The target is a polymerase beta nucleotidyltransferase domain-containing protein from a Gemmatimonadota bacterium.

Target sequence: MILDKDREAITRTAKTYRIKRLVLFGSSADPVREGRDIDLGVEGLPANDFYRFYGDLLFCVSKPVDLVDLSQDSKFTRLIRQEGVPLYDAAQNAG

Starting nanobody, numbered sequentially along the chain: QVQLVETGGGLVQPGGSLRLSCAASGFTFSNSAMGWARQVPGKGLEWVSYIRNSRFIFYQDSVKGRFTISRDNAKSTVYLQMNSLKPEDTAVYYCATNDEDEDDYIPEISWGQGTQVTVSS

In silico complex, binder last:
């Protein structure tokens, strides 16, 4: 799991980038334990904005971030899409 | 006023090394996160490395194992040691920081003027 303040900061930052979806994976998807890192998958982020978004997150969260671009099609990204815990979805949160 | 001054850029051959330095003033350095970003022609700005403290350090995947960020709080200076340099590392490198006293606002990032790193045969 991740801290509520980090969840709020991540959601706020995602809205400024018009991101489609964010999911938690790895230790961040554990409902009980707080992981050492924030493990995040992002969908709908243009490739040129990836490391801009990544750095903006680092300045507003309490822990290191592992950010994975879910637009790539691999066994790893398919697993994250299947097993990840939703954090943000533009269709749900933007209205 | 926040001031950040980068030095240490230059021309180097592939496989070479450079050490960037960023002298900071106008804020409480020891409490502030510091970062390095680079402007790659045609791609915009991307974060390379970030340091808040020994437990909160970031490197983008393309530089892991080759670049090392560090800070010296007594000198108000952040460093980027760049080893095994590749042509794709060619960019203008900027030092950056944020104000840590921001509540619910997105932090305002202050930037240096940049230093050119060119990796070419």
């Amino acid at each position: 799991m991740i801290l509520d303040k980090d969840r709020e900061a991540i959601t706020r930052t995602a809205k400024t980038y018009r991101i489609k979806r964010l999911v938690l994976f790895g230790s961040s998807a554990d409902p009980v334990r707080e992981g050492r890192d924030i493990d995040l998958g992002v969908e709908g982020l243009p490739a040129n904005d990836f490391y801009r978004f990544y750095g903006d997150l680092l300045f507003c969260v309490s822990k290191p971030v592992d950010l994975v671009d879910l637009s790539q099609d691999s066994k790893f990204t398919r697993l994250i899409r299947q097993e990840g815990v939703p954090l943000y979805d533009a269709a749900q949160n933007a209205g | 006023q926040v001031q950040l001054v980068e030095t240490g850029g230059g021309l180097v051959q592939p496989g070479g090394s450079l050490r960037l330095s960023c002298a900071a003033s106008g804020f409480t350095f020891s409490n502030s996160a510091m970062g390095w970003a680079r402007q790659v022609p045609g791609k915009g700005l991307e974060w390379v490395s970030y340091i808040r403290n020994s437990r909160f350090i970031f490197y983008q995947d393309s530089v892991k194992g080759r670049f090392t960020i560090s800070r010296d709080n007594a000198k108000s200076t952040v460093y980027l040691q760049m080893n095994s340099l590749k042509p794709e590392d060619t960019a203008v490198y900027y030092c950056a920081t944020n104000d840590e006293d921001e509540d619910d606002y997105i932090p305002e990032i202050s930037w240096g003027q940049g230093t050119q790193v060119t990796v070419s045969s």

All structures and binding effects are computed rather than measured, and the predictions may be mistaken.

The predicted verdict on D104→G is unchanged binding. Neither residue at this CDR3 position makes a steady target contact, so the starting design remains the reference, the best design so far.

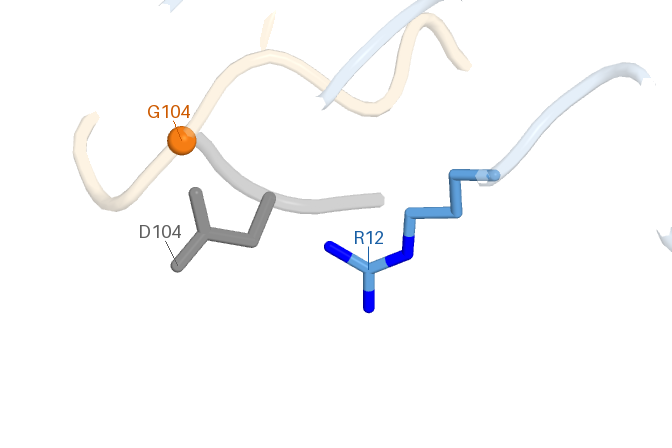
D104→G near target R12, with the old side chain in gray, the new one in orange and the target's residues in blue. Throughout, dashed lines are the polar contacts of just the one model drawn; only those that persist from model to model count as bonds in the text.

With R55→K in place, modelled binding is about the same as for the reference. Both positively charged side chains only graze target P64 from CDR2. Binder Y105 gains a backbone hydrogen bond to target R12, without evident benefit, and the mutation is dropped.

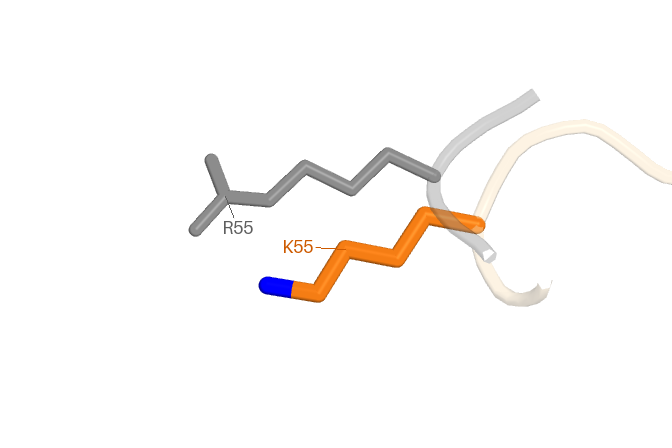
R55→K, with no target residue close enough to draw.

After I109→L, the binder shows a large predicted gain in affinity. Both CDR3 residues rest against target F59, but new contacts appear elsewhere: framework W47 and D61 hydrogen-bond to target D56 and Y51, respectively, and binder I106 meets target R12. Moving the side chain's branch point may let the binder settle more closely. This mutant becomes the reference.

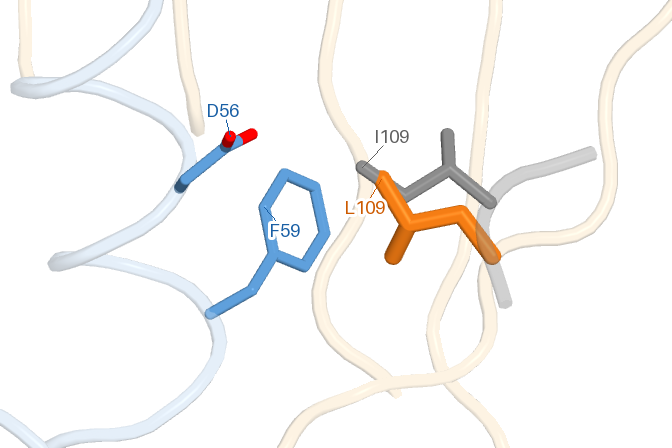
I109→L beside target D56 and F59.

The F56→R + E100→I + Y105→D mutant is expected to bind far more weakly than the reference. In CDR2, F56 lies against target L58, K63 and P64; arginine hydrogen-bonds to the target's S62 backbone but gives up L58. Binder R52 also loses its hydrogen bonds to the backbone of target L58 and V61. In CDR3, position 100 has no steady contact either way, while position 105 trades packing against target R12 for a backbone hydrogen bond. The CDR2 losses are a plausible cause, although no mutation is isolated here.

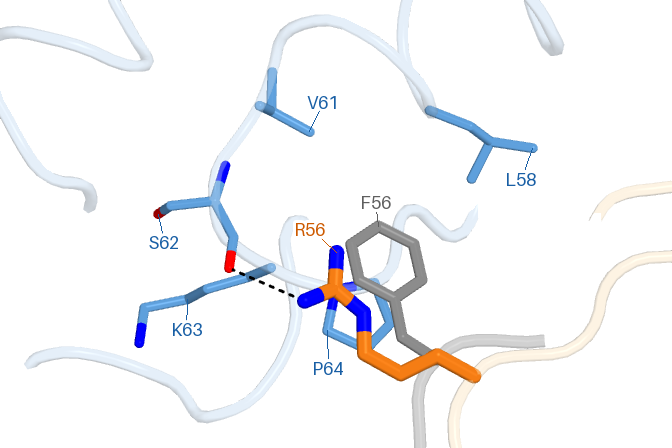
F56→R with target L58, V61, S62, K63 and P64.

For N98→S, the computed verdict is unchanged binding. Serine keeps this CDR3 position against target F59 but lacks asparagine's hydrogen bond to the F59 backbone, which therefore seems to add little. N98 is retained.

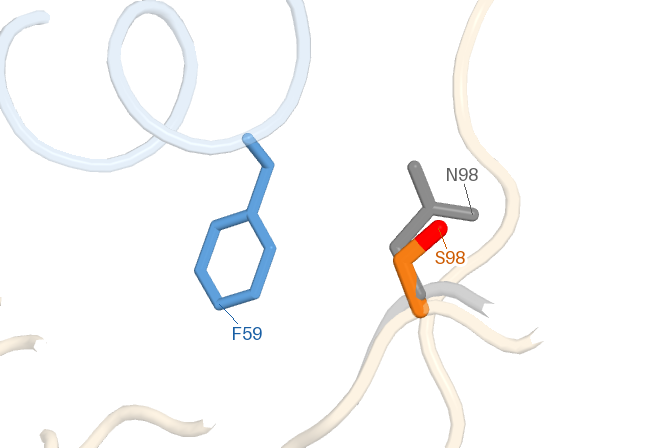
N98→S beside target F59.

With F56→N + F58→Y + I106→E in place, predicted binding is far weaker, and the binder cannot be placed reliably. In the reference, F56 covers target L58, K63 and P64, CDR2 neighbor F58 meets target Y51, Y54 and L58, and I106 touches target R12. All three replacements are more polar and may disrupt this packing, but their effects cannot be separated.

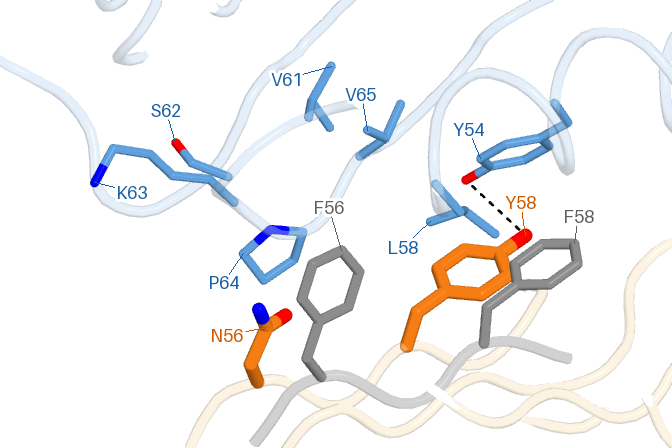
F56→N + F58→Y with target Y54, L58 and V61 through V65.

R52→I brings a large predicted loss in affinity and leaves the binding geometry uncertain. The CDR2 arginine hydrogen-bonds to the backbone of target L58 and V61, where a helix gives way to a loop. Such sites often expose carbonyl oxygens, to which an isoleucine side chain cannot donate hydrogen bonds.

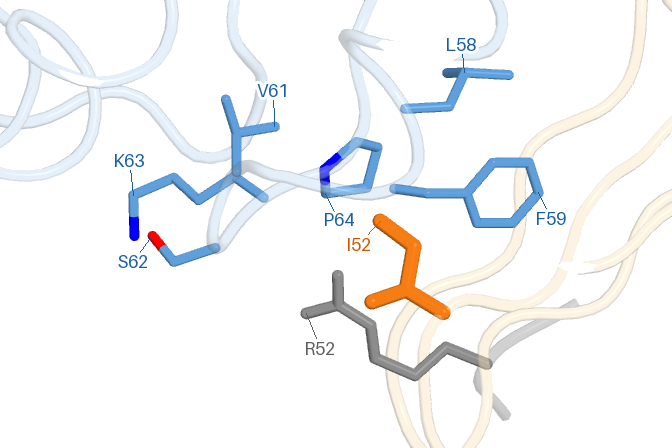
R52→I with target L58, F59 and V61 through P64.

Against the reference, the F56→H mutant is modelled to bind more weakly. The smaller, more polar ring keeps target P64 but loses L58 and K63, and binder R52 again loses its hydrogen bonds to the target backbone. Phenylalanine may both cover this patch and hold the arginine in position.

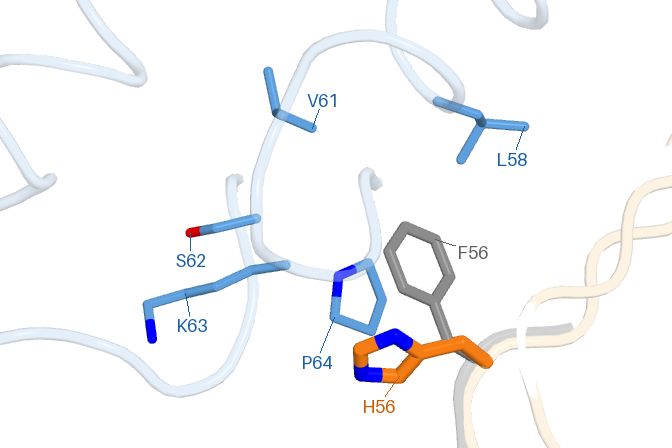
F56→H with target L58 and V61 through P64.

The predicted verdict on Y50→K is greatly reduced binding, with no dependable arrangement of the complex. This CDR2 tyrosine lies against target L58 and F59 and hydrogen-bonds to the L58 backbone. Lysine probably fits poorly because it puts a flexible, charged chain against hydrophobic residues.

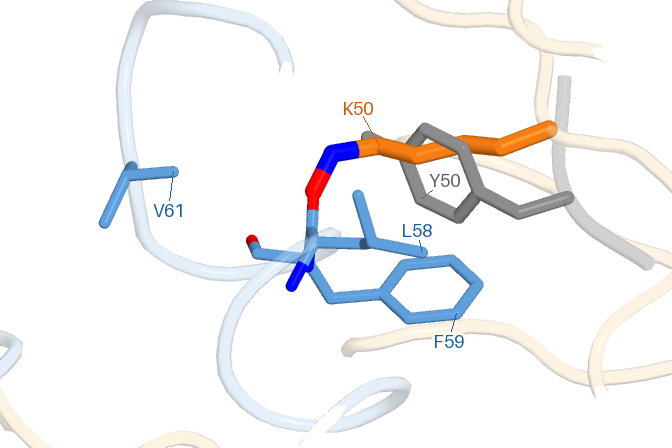
Y50→K with target L58, F59 and V61.

With G35→S + Y105→V + I106→V in place, computed binding is far weaker, and the binder's position is unresolved. In the reference, G35 of CDR1 just brushes target F59, while Y105 and I106 contact target R12. Serine could crowd F59, or the valines could leave R12 less well covered; this mutant does not distinguish the two.

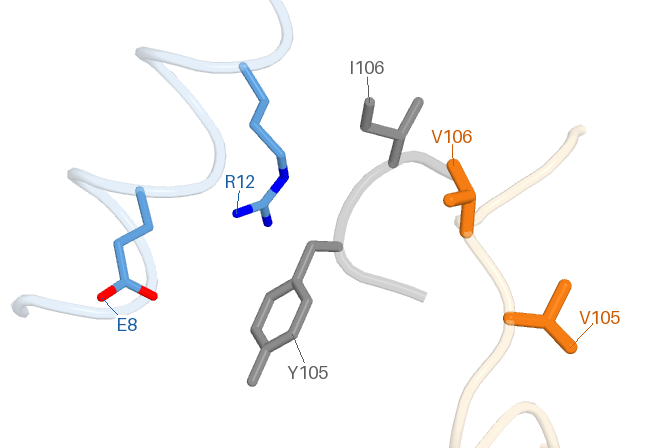
Y105→V + I106→V near target E8 and R12, with the mutant laid onto the earlier design's pose.

After Y50→G, the model shows a large loss in affinity. Glycine retains only a faint contact with target L58, losing F59 and the hydrogen bond. The surrounding packing shifts: binder A33, F56 and D61 gain contacts with target L58, V61 and Y51, respectively, while binder W47, F58 and P107 lose theirs with target Y51, L58 and C60. Since both lysine and glycine fare badly, tyrosine's combination of ring and hydroxyl appears important.

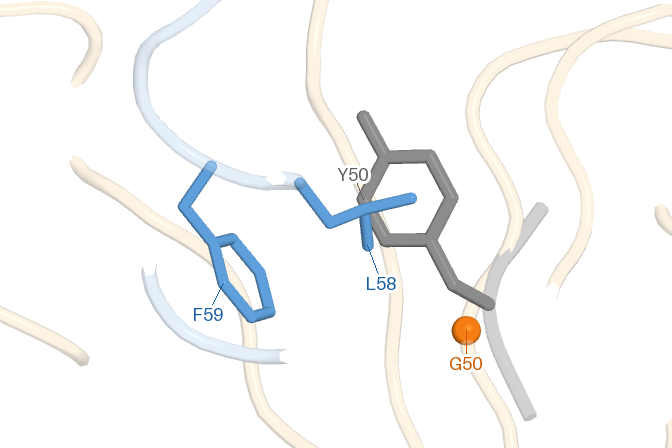
Y50→G beside target L58 and F59.

The mutant carrying F56→N alone is predicted to bind more weakly than the reference. Like histidine, asparagine touches only target P64, and binder R52 loses its bonds to the target backbone. This supports a need for a large hydrophobic side chain. The loss is milder than in the triple mutant containing F56→N, suggesting that the other mutations added to the damage there.

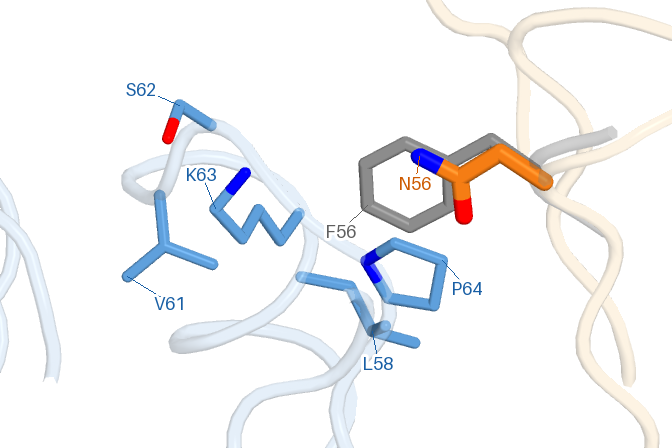
F56→N with target L58 and V61 through P64.

For L109→Y, the predicted verdict is improved binding. Tyrosine preserves the contact with target F59 and also reaches target D56, lying against it and forming a hydrogen bond. Binder Y105 gains a contact with target A9. A ring tipped with a hydroxyl seems well suited to a site where aromatic and acidic residues adjoin. This mutant becomes the reference.

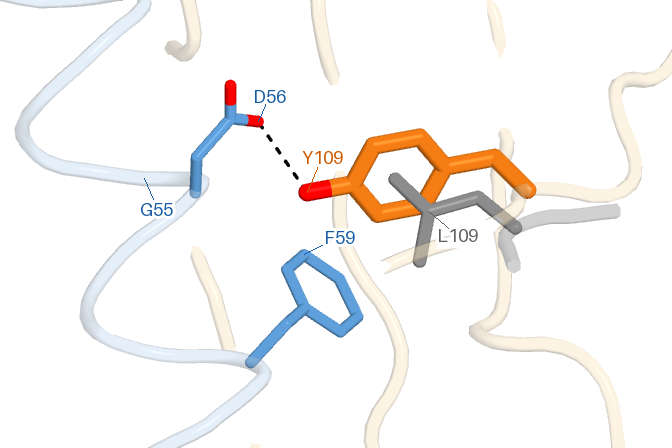
L109→Y with target G55, D56 and F59.

With D103→Y in place, expected binding is about the same as for the reference. Neither residue at this CDR3 position engages the target steadily, and the mutation is set aside.

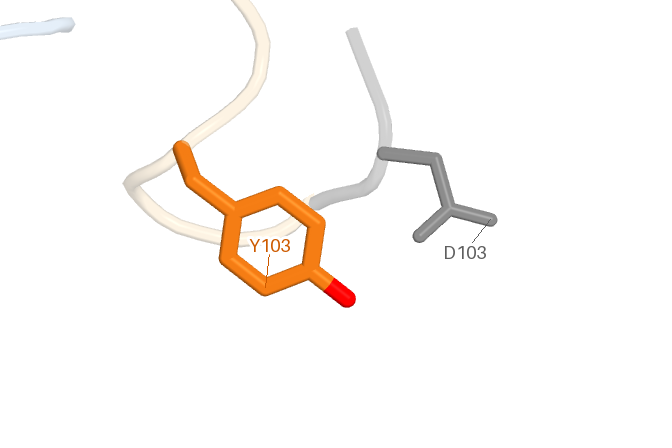
D103→Y, with the old binder laid onto the new pose and no target residue close enough to draw.

After R52→Y, the binder suffers a large computed loss in affinity and has no reliable placement. In the current reference, arginine hydrogen-bonds to the backbone of target V61. Tyrosine can donate a hydrogen bond but, like isoleucine, lacks arginine's flexible reach and positive charge, which this site apparently favors.

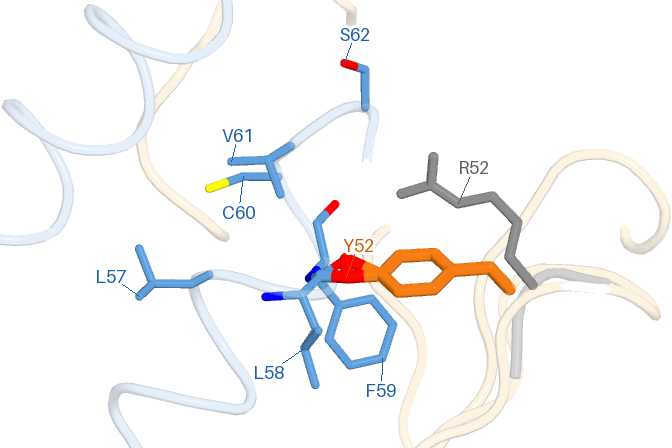
R52→Y with target L57 through S62.

The A33→G + D103→Y + D104→G mutant is predicted to bind more tightly and becomes the reference. Y103 now lies against target C60 and V61, while the G104 backbone hydrogen-bonds to target R12 and to the C60 backbone. Binder N98 gains a hydrogen bond to the target's F59 backbone. In exchange, CDR1 position 33 only skims target F59, and binder Y105 leaves target A9 and R12. Each CDR3 mutation was neutral alone, though D104→G was tested in an earlier design. Glycine's flexibility may let the loop bring tyrosine to the surface, but A33→G is never tested separately and could also contribute.

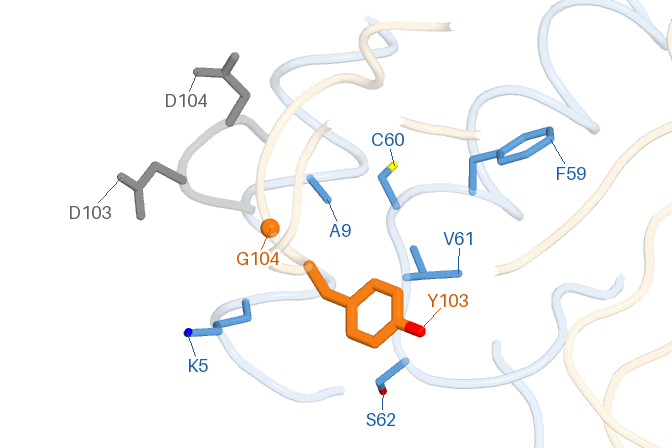
D103→Y + D104→G with target K5, A9 and F59 through S62, the old binder laid onto the new pose.

The modelled verdict on I106→V is unchanged binding. The shorter side chain still contacts target R12, so isoleucine's extra carbon seems dispensable here. I106 is retained.

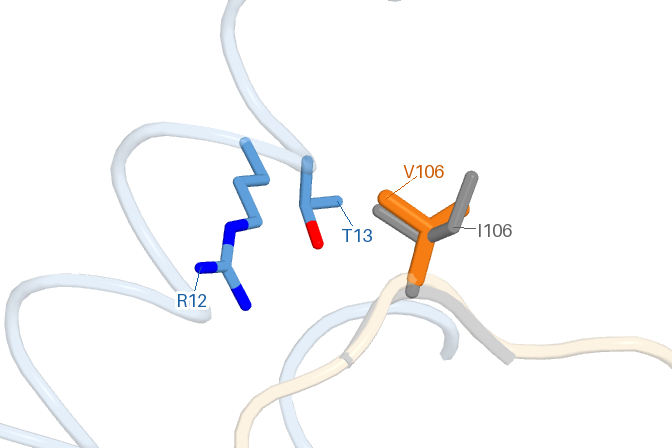
I106→V beside target R12 and T13.

With F58→Y in place, predicted binding is weaker than for the reference. Tyrosine keeps target Y54 and L58 but loses Y51, and framework W47 and D61 lose their hydrogen bonds to that same target residue. The added hydroxyl may disturb the fit around Y51, and the mutation is dropped.

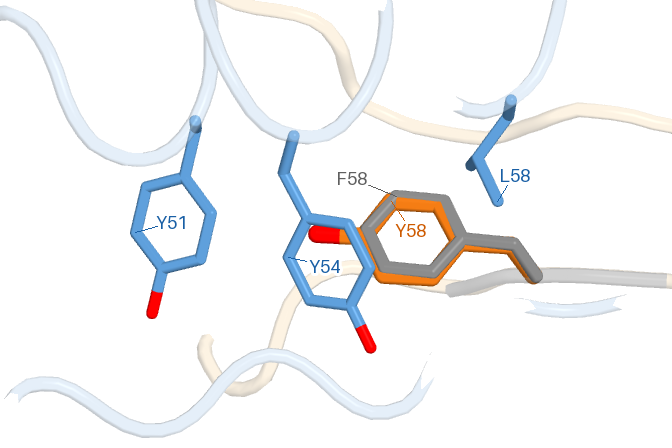
F58→Y with target Y51, Y54 and L58.

The best design overall differs from the start by A33→G + D103→Y + D104→G + I109→Y. Its interface is modelled with confidence, and it is predicted to bind far more strongly than the starting nanobody.

Final sequence: QVQLVETGGGLVQPGGSLRLSCAASGFTFSNSGMGWARQVPGKGLEWVSYIRNSRFIFYQDSVKGRFTISRDNAKSTVYLQMNSLKPEDTAVYYCATNDEDEYGYIPEYSWGQGTQVTVSS

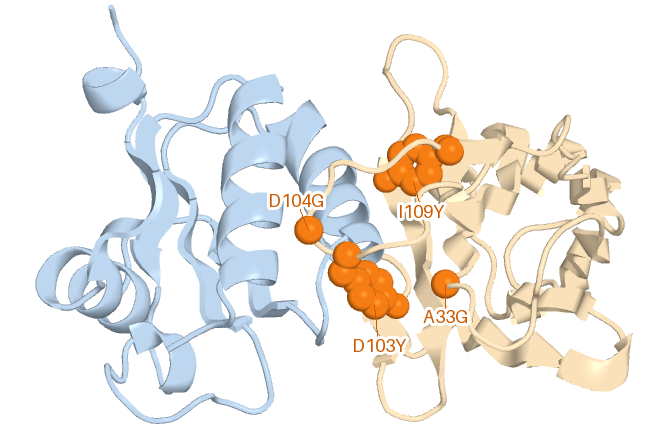
The final complex, with the target in pale blue, the binder in pale orange and side chains that differ from the start as orange spheres.

The predictions favor a binder that covers the target helix bearing Y51, Y54, L58 and F59 with aromatic side chains and hydrogen-bonds to the nearby backbone. In CDR2, this means tyrosine at 50, arginine at 52, and phenylalanine at 56 and 58. Framework W47, Q60 and D61 gather around target Y51, with W47 also reaching target D56 and F59, although none of these framework positions is varied.

In CDR3, position 109 does best with tyrosine, which engages both target F59 and D56. Y103 and G104, introduced together with G33, extend the interface to target C60, V61 and R12, alongside binder P107 against target D56, F59 and C60. Conservative changes at binder positions 55, 98 and 106 appear tolerated. The predictions argue against removing the ring at 50, replacing the arginine at 52, placing polar residues at 56, or adding a hydroxyl at 58.